# Substitutions in a minibinder against a GAF domain-containing protein

The target is a GAF domain-containing protein from Pseudomonadota.

Target sequence: MAKSSPLFDSLQADIDALARQLGVSSILIMRSLPQHMQVEASGGRHEDTYPIGAQGQKSSLAHNGRALYCERVVDSGQPLYVKDSRLEAEWAGNEDEVEFGLSNYLGYPVRDADGEVFGTVCALHESARQYSAEEQAALEALRHKVEALLARSPQ

Starting minibinder: MKKLEEFYKMSKERQEKAKKLLREFYKKMGLKPGTINFGAMRLLMKEGFTADQVYDAILKVKEEEKKK

Here is the predicted structure of the unmutated complex.
């Protein structure tokens, strides 16, 4: 019964279209909870990799885990761009790579009306790739739409 | 809001299946039983459990491990 808030239902078509346009495995909206990251919206060929409502424990509480990609974005408040996790000491062998084969990540923080980081908007892919400035701007445009929705529903 | 409500709403057979899958997953992945992990969530949700059911089942496993 319990699923993610329908707040982002109006963006589902945008999410699906962006995943197709970029040719990436998944486009996600993630919510940051005190100890977990939660999937709020998902699109793409492998959207079932991160089913809506699924949670993952943050690294401060996980055994043997590195930080989640999206967790890093939340903690830093800055974008994260990992072109190939296997070539970066910090990311090589991380659980997303090992568990799901996801070696490529581009994510942006999403802020609520109070200016706090709500979560992330991101693209995930199964092989190394680069994103053009146009592609990065398209993902950030989705980020802005998410922030606009959050501003209209402050809680 | 009720403690483990979604877990106990399942049949006894489903309750045991969820815990078994979780313990096998934790052992396979070298994770502490009771860890909230996307892989565990995905695994059980593909078996037809809802996210809330999986979350509560994980907490149940965590509870059982504390009693050891």
């Amino acid at each position: 019964m319990a699923k993610s808030s329908p707040l982002f239902d109006s963006l589902q078509a945008d999410i699906d279209a962006l995943a197709r346009q970029l040719g990436v495995s998944s486009i996600l909206i993630m919510r940051s909870l005190p100890q977990h990251m939660q999937v709020e919206a998902s699109g793409g060929r492998h959207e079932d990799t991160y089913p809506i409502g699924a949670q993952g424990q943050k690294s401060s509480l996980a055994h043997n885990g590195r930080a989640l990609y999206c967790e890093r974005v939340v903690d830093s408040g800055q974008p994260l761009y990992v072109k190939d996790s296997r070539l970066e000491a910090e990311w090589a062998g991380n659980e997303d790579e090992v568990e799901f084969g996801l070696s490529n990540y581009l994510g942006y923080p999403v802020r609520d009306a109070d200016g706090e980081v709500f979560g992330t908007v991101c693209a995930l892919h199964e092989s190394a790739r680069q994103y053009s400035a146009e592609e990065q701007a398209a993902l950030e445009a989705l980020r802005h739409k998410v922030e606009a929705l959050l501003a209209r529903s402050p809680q | 809001m009720k403690k483990l409500e979604e877990f106990y709403k399942m049949s006894k057979e489903r309750q045991e299946k969820a815990k078994k899958l979780l313990r096998e997953f934790y052992k396979k992945m070298g994770l502490k039983p009771g860890t909230i992990n996307f892989g565990a969530m995905r695994l059980l949700m593909k078996e037809g459990f809802t996210a809330d059911q999986v979350y509560d089942a994980i907490l149940k496993v965590k509870e059982e491990e504390k009693k050891k």

All structures and binding changes described here are computed predictions, not measurements.

## M to F at position 29, I to V at 36, N to S at 37

These substitutions in helix 2 and the following loop give a predicted gain, and the variant becomes the parent. M29 lay against target E99, and the larger F29 also reaches V98. V36 keeps the packing of I36 on target H36 and Q55 and its backbone pairing with Q57, and adds another hydrogen bond to Q57. S37 gives up the hydrogen bond from N37 to E99. Elsewhere, binder F25 now meets E99 and M41 meets Q55. No single substitution can take the credit.

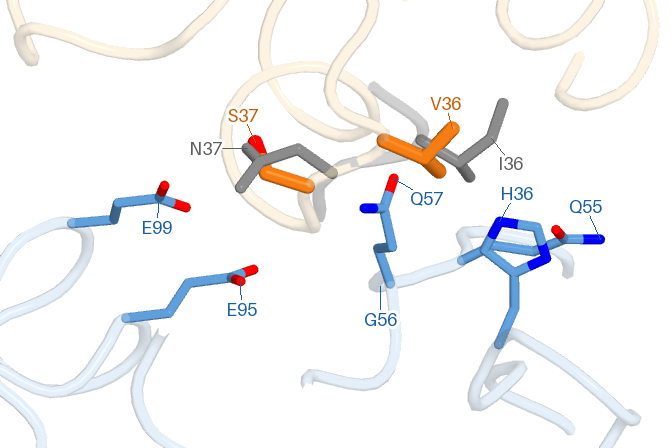
I to V at 36 and N to S at 37, with old side chains gray, new ones orange, and target H36, Q55, G56, Q57, E95 and E99 blue. Each close-up shows one of several predicted models, with close polar atoms joined by dashes; only those that persist from model to model count as bonds in the text.

## V to K at position 36

This loop variant ranks worse than the parent. K36 still pairs with the backbone of target Q57, but swaps packing on Q55 for a hydrogen bond. The binder shifts. Despite new contacts, including a salt bridge from its K28 to target E99, helix 3 loses contacts with target A54, E99 and F100. A long, charged chain seems to seat the loop less well than compact valine.

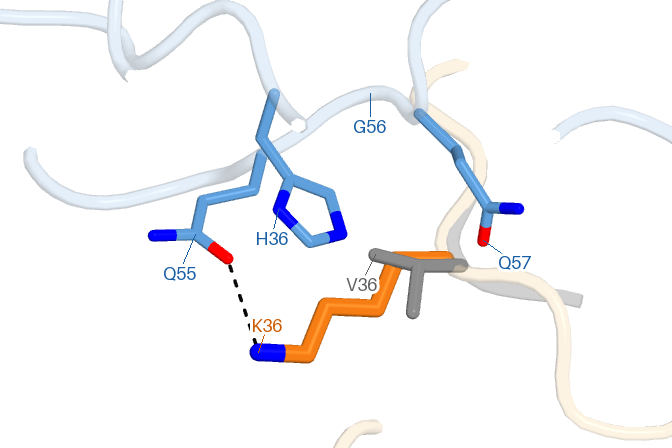
V to K at 36, beside target H36, Q55, G56 and Q57.

## F to I at position 29, S to A at 37, M to L at 45

The combination brings a large predicted loss, with no reliable placement of the binder. In the parent, F29 covers target V98 and E99, S37 only grazes the target, and M45 in helix 3 rests on target P51 and A54. The branched replacements at 29 and 45 may lack the reach for those surfaces, but their effects cannot be separated.

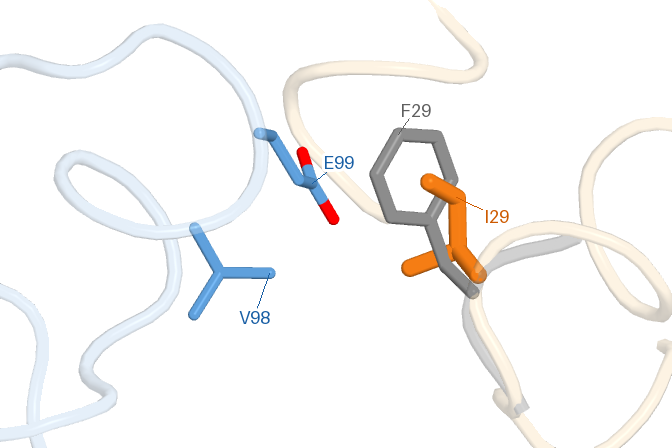
F to I at 29, overlaid on the parent's pose near target V98 and E99.

## F to Y at position 38, M to I at 45, K to I at 46

These helix 3 substitutions rank far worse, and the binding mode becomes uncertain. The parent's F38 sits in a largely hydrophobic pocket formed by target M30, M37, V39, Y50, L68, F100 and the strand from A54 to G56. Tyrosine's hydroxyl may be hard to bury there. The variant also alters the side chain resting on target P51 and removes the charge that lets K46 pair with target D48.

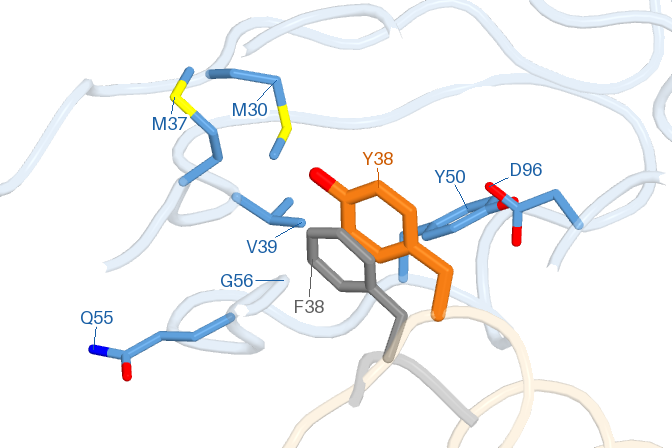
F to Y at 38, among target M30, M37, V39, Y50, Q55, G56 and D96.

## F to L at position 38

On its own, this substitution is predicted to impair binding severely, leaving no dependable model of the complex. Leucine is hydrophobic too, but it is smaller and lacks a flat ring. It probably cannot span the pocket from target M30 and M37 to Y50 and F100 as F38 does, which suggests that shape matters here as well as hydrophobicity.

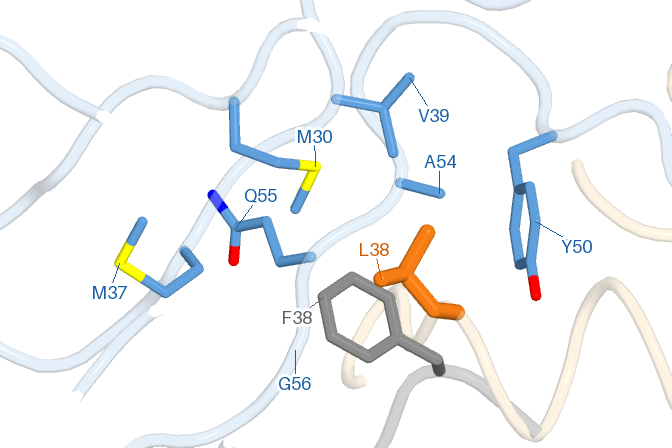
F to L at 38, with target M30, M37, V39, Y50, A54, Q55 and G56.

## F to H at position 38, D to E at 52, Y to E at 55

A large predicted loss follows, and the binder has no clear position on the target. Histidine offers the pocket a ring, but a smaller and more polar one. In helix 4, D52 has no lasting target contact in the parent, while E55 removes the aromatic side chain lying on target H36 and Q55. The changes at 38 and 55 are both plausible causes.

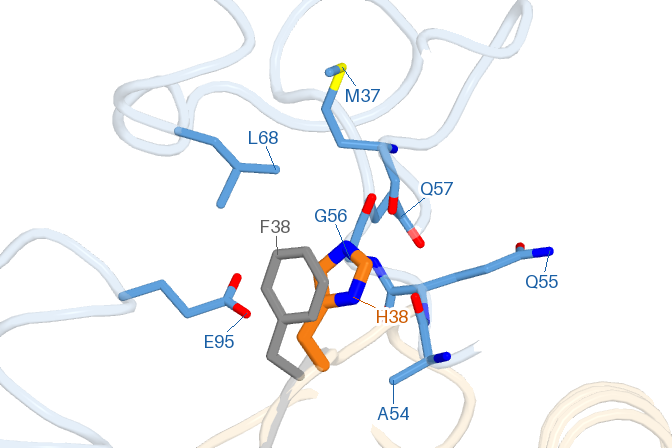
F to H at 38, superimposed on the parent's pose with target M37, A54, Q55, G56, Q57, L68 and E95.

## G to K at position 39, R to S at 42, T to W at 50

This variant ranks far below the parent and cannot be placed with confidence. The backbone of binder G39 hydrogen bonds to target E99, a close approach that may leave little room for lysine. Serine is probably too short to replace R42 against target T49 and F100. Tryptophan adds bulk to a loop where T50 touches target M1. Any of these could contribute.

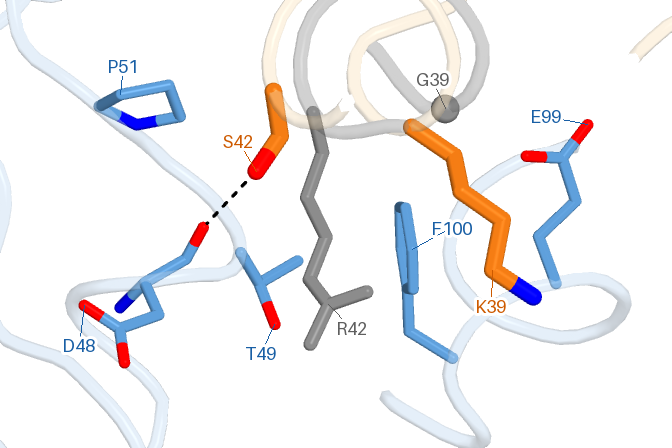
R to S at 42 and G to K at 39, near target D48, T49, P51, E99 and F100.

## M to Q at position 41

This helix 3 substitution is predicted to be harmless but no help, so the parent stays. Glutamine, similar in length to methionine, still lies on target A54 and Q55 and adds a hydrogen bond to the Q55 backbone. Meanwhile binder V36 loses its packing on target H36 and Q55 and its backbone pairing with Q57. The gain and the losses may cancel.

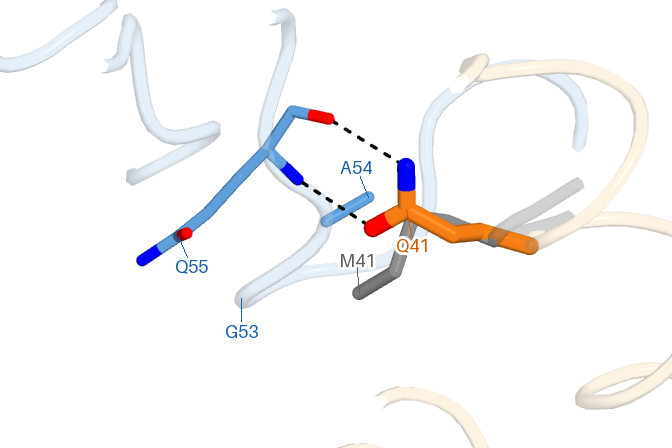
M to Q at 41, alongside target G53, A54 and Q55.

## L to N at position 31, V to A at 36, F to L at 38

Together these are predicted to be very harmful, and no trustworthy pose emerges. Binder L31 only brushes target E99 in the parent, while alanine at 36 offers less surface to target H36 and Q55. Leucine at 38 already produces a large predicted loss alone, so this variant says little about the two loop substitutions.

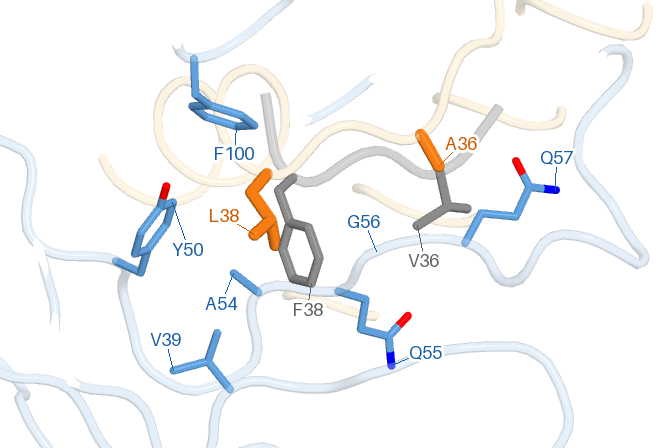
F to L at 38 and V to A at 36, with target V39, Y50, A54, Q55, G56, Q57 and F100.

## F to L at position 29

The result is a predicted loss. L29 still touches target E99 but no longer reaches V98, the same limited contact that methionine made in the starting design. This isolated change supports the idea that the broad phenylalanine ring helps by covering both residues.

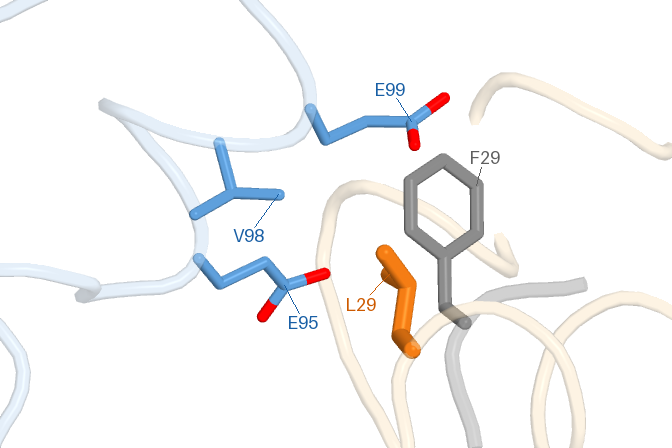
F to L at 29, facing target E95, V98 and E99.

## G to D at position 39

Binding is predicted to be much weaker, and the binder's placement is unresolved. In the parent, the G39 backbone hydrogen bonds to target E99. Aspartate puts a side chain where there was none and brings a negative charge toward target E95 and E99. Crowding would also fit the earlier variant containing lysine here, and repulsion may add to it.

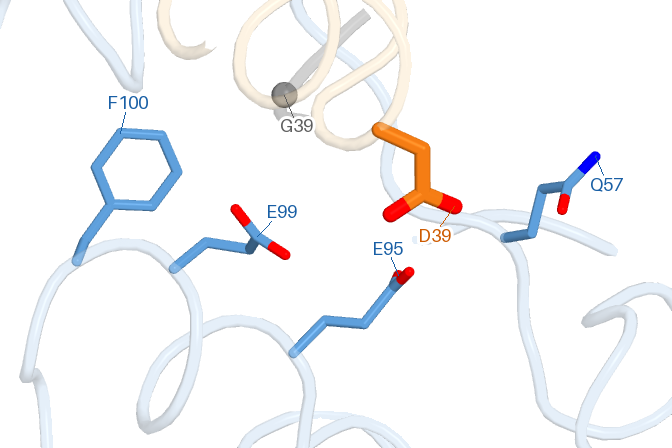
G to D at 39, near target Q57, E95, E99 and F100.

## F to L at position 29, L to K at 31, F to Y at 38

This combination ranks far worse, with no convincing bound arrangement. Leucine at 29 is already unfavorable alone, and tyrosine again brings a hydroxyl to the target pocket that holds F38. Lysine replaces a loop residue that hardly touches target E99, but its own effect cannot be read in this company.

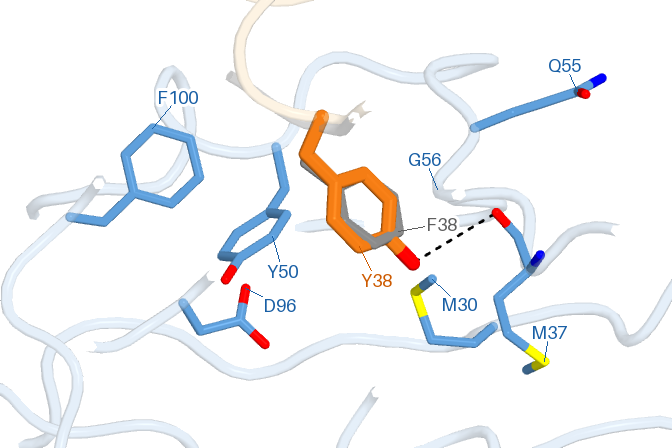
F to Y at 38, surrounded by target M30, M37, Y50, Q55, G56, D96 and F100.

## M to F at position 41

Phenylalanine here is predicted to improve binding, and this variant becomes the parent. F41 lies on target A54 and Q55, as methionine and glutamine did, but its rigid, flat ring may cover that strand more snugly. The nearby binder loop also gains contacts: V36 now meets target G56, and S37 hydrogen bonds to target E95.

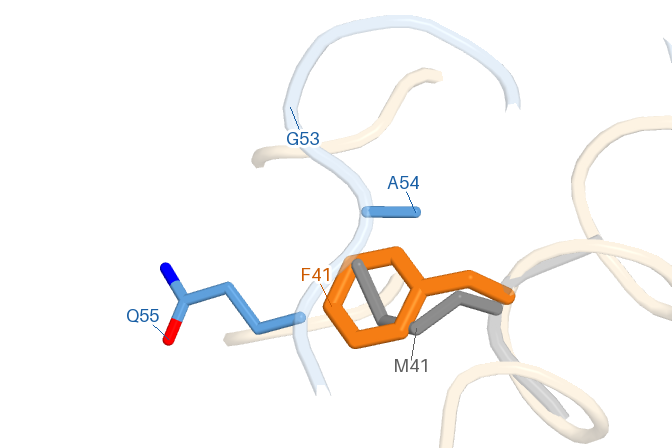
M to F at 41, against target G53, A54 and Q55.

## F to T at position 41, R to Q at 42, M to I at 45

These substitutions give a large predicted loss and no well-defined complex. They shorten the helix 3 side chains that rest on target A54 and Q55 (F41), T49 and F100 (R42), and P51 (M45). Threonine and isoleucine also branch next to the backbone, which tends to suit helices poorly. Lost packing and a less stable helix could both play a part.

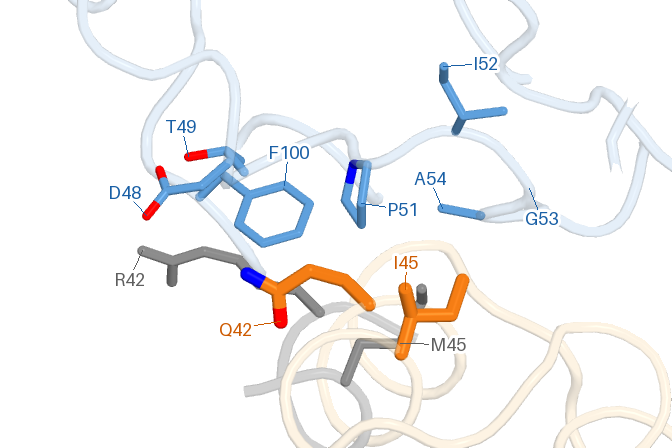
R to Q at 42 and M to I at 45, with target D48, T49, P51, I52, G53, A54 and F100.

## V to Q at position 36

The variant ranks far worse than the parent. Q36 keeps contact with target H36 and the backbone pairing with Q57, but loses valine's packing on Q55 and G56 and its additional hydrogen bond to Q57. A new contact between binder L31 and target A62 does not make up for this. As with lysine, a long polar chain appears to fit poorly against this strand.

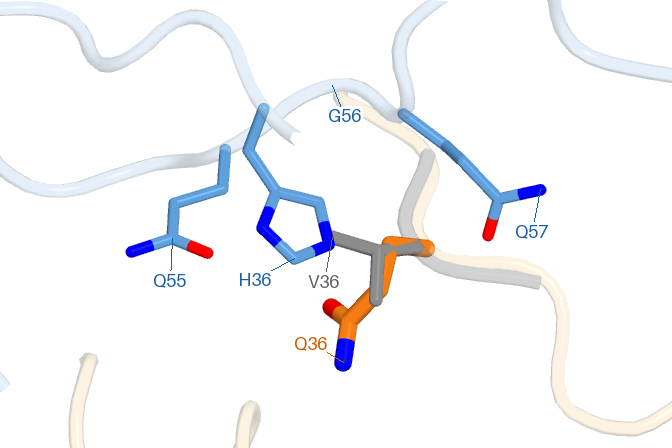
V to Q at 36, next to target H36, Q55, G56 and Q57.

## L to K at position 31

Made alone, this loop substitution is predicted to be helpful, and it is carried into the new parent. Where leucine scarcely reached target E99, lysine forms salt bridges with both E95 and E99. These apparently outweigh the lost hydrogen bonds from binder S37 to E95 and G39 to E99. The same substitution appeared earlier alongside changes at 29 and 38, showing how a combination can hide a useful change.

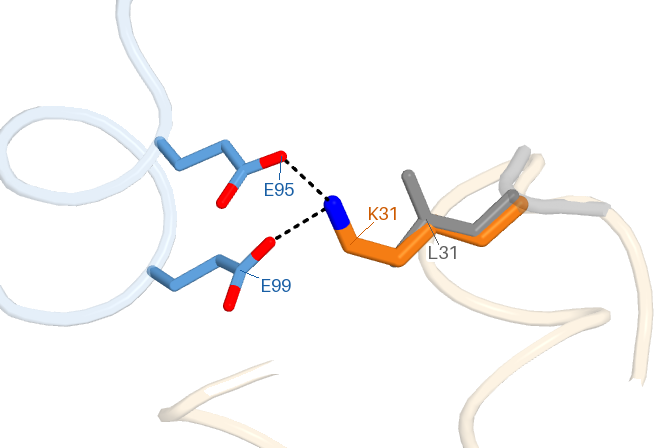
L to K at 31, beside target E95 and E99.

## K to E at position 66

Predicted binding is essentially unchanged, and the parent is kept. Position 66 lies near the end of helix 4, where neither lysine nor glutamate makes a steady target contact. That probably explains why reversing the charge matters so little.

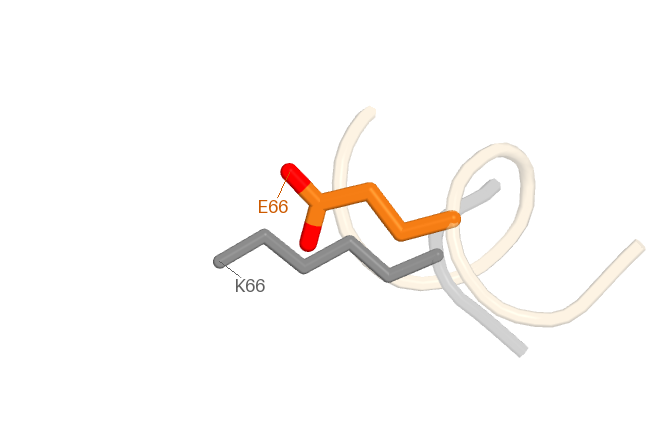
K to E at 66, with no target residue close enough to be drawn.

## R to Y at position 23, K to P at 32, Y to M at 55

This variant ranks about level with the parent and is not carried forward. Binder positions 23 in helix 2 and 32 in the loop make no persistent target contact before or after. M55 keeps the packing on target Q55 but loses tyrosine's contact with H36, which seems dispensable in this combination.

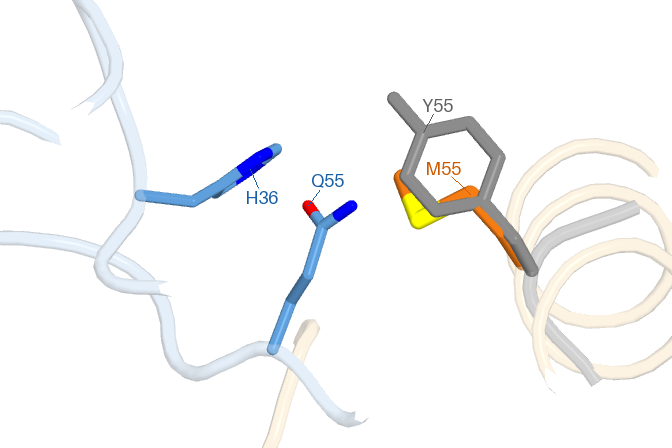
Y to M at 55, near target H36 and Q55.

## The best design

The best design carries F29, K31, V36, S37 and F41 in place of the starting residues. It ranks far better than the start, and its interface is predicted with confidence.

Final sequence: MKKLEEFYKMSKERQEKAKKLLREFYKKFGKKPGTVSFGAFRLLMKEGFTADQVYDAILKVKEEEKKK

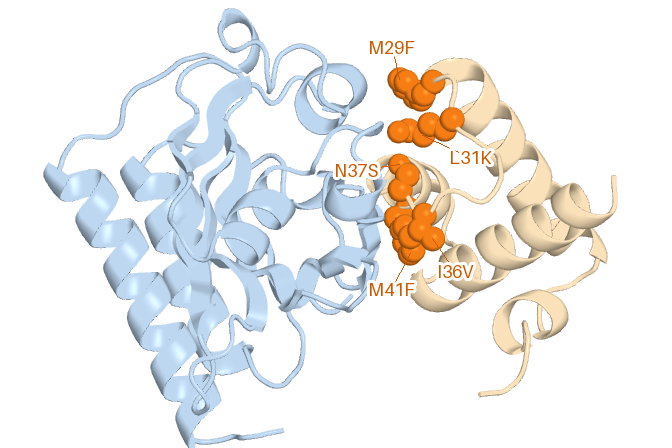
The whole final complex, with the target pale blue, the binder pale orange, and side chains that differ from the start as orange spheres.

## What this target wants from a binder

The predictions favor phenylalanine at binder position 38, filling the target pocket around M30, M37, V39, Y50, L68 and F100. Leucine there brings a large predicted loss, as does every combination containing tyrosine or histidine. Beside it, glycine at 39 is best kept, and aspartate avoided.

Along the target strand from A54 to Q57, the predictions favor a compact hydrophobic residue such as valine at binder position 36, with its backbone paired to Q57, and an aromatic ring at 41. Long polar side chains at 36 rank worse even when that pairing survives.

Around target E95, V98 and E99, the preferred binder residues are phenylalanine at 29 for packing and lysine at 31 for charge pairing, with F25 also touching E99. Binder R42 and M45 cover target T49, F100 and P51. They were changed only in combinations, all predicted to be very harmful, so keeping them is the cautious choice. Binder A51 and Y55 complete the interface, while positions 23, 32 and 66 make no steady contact and appear to tolerate change.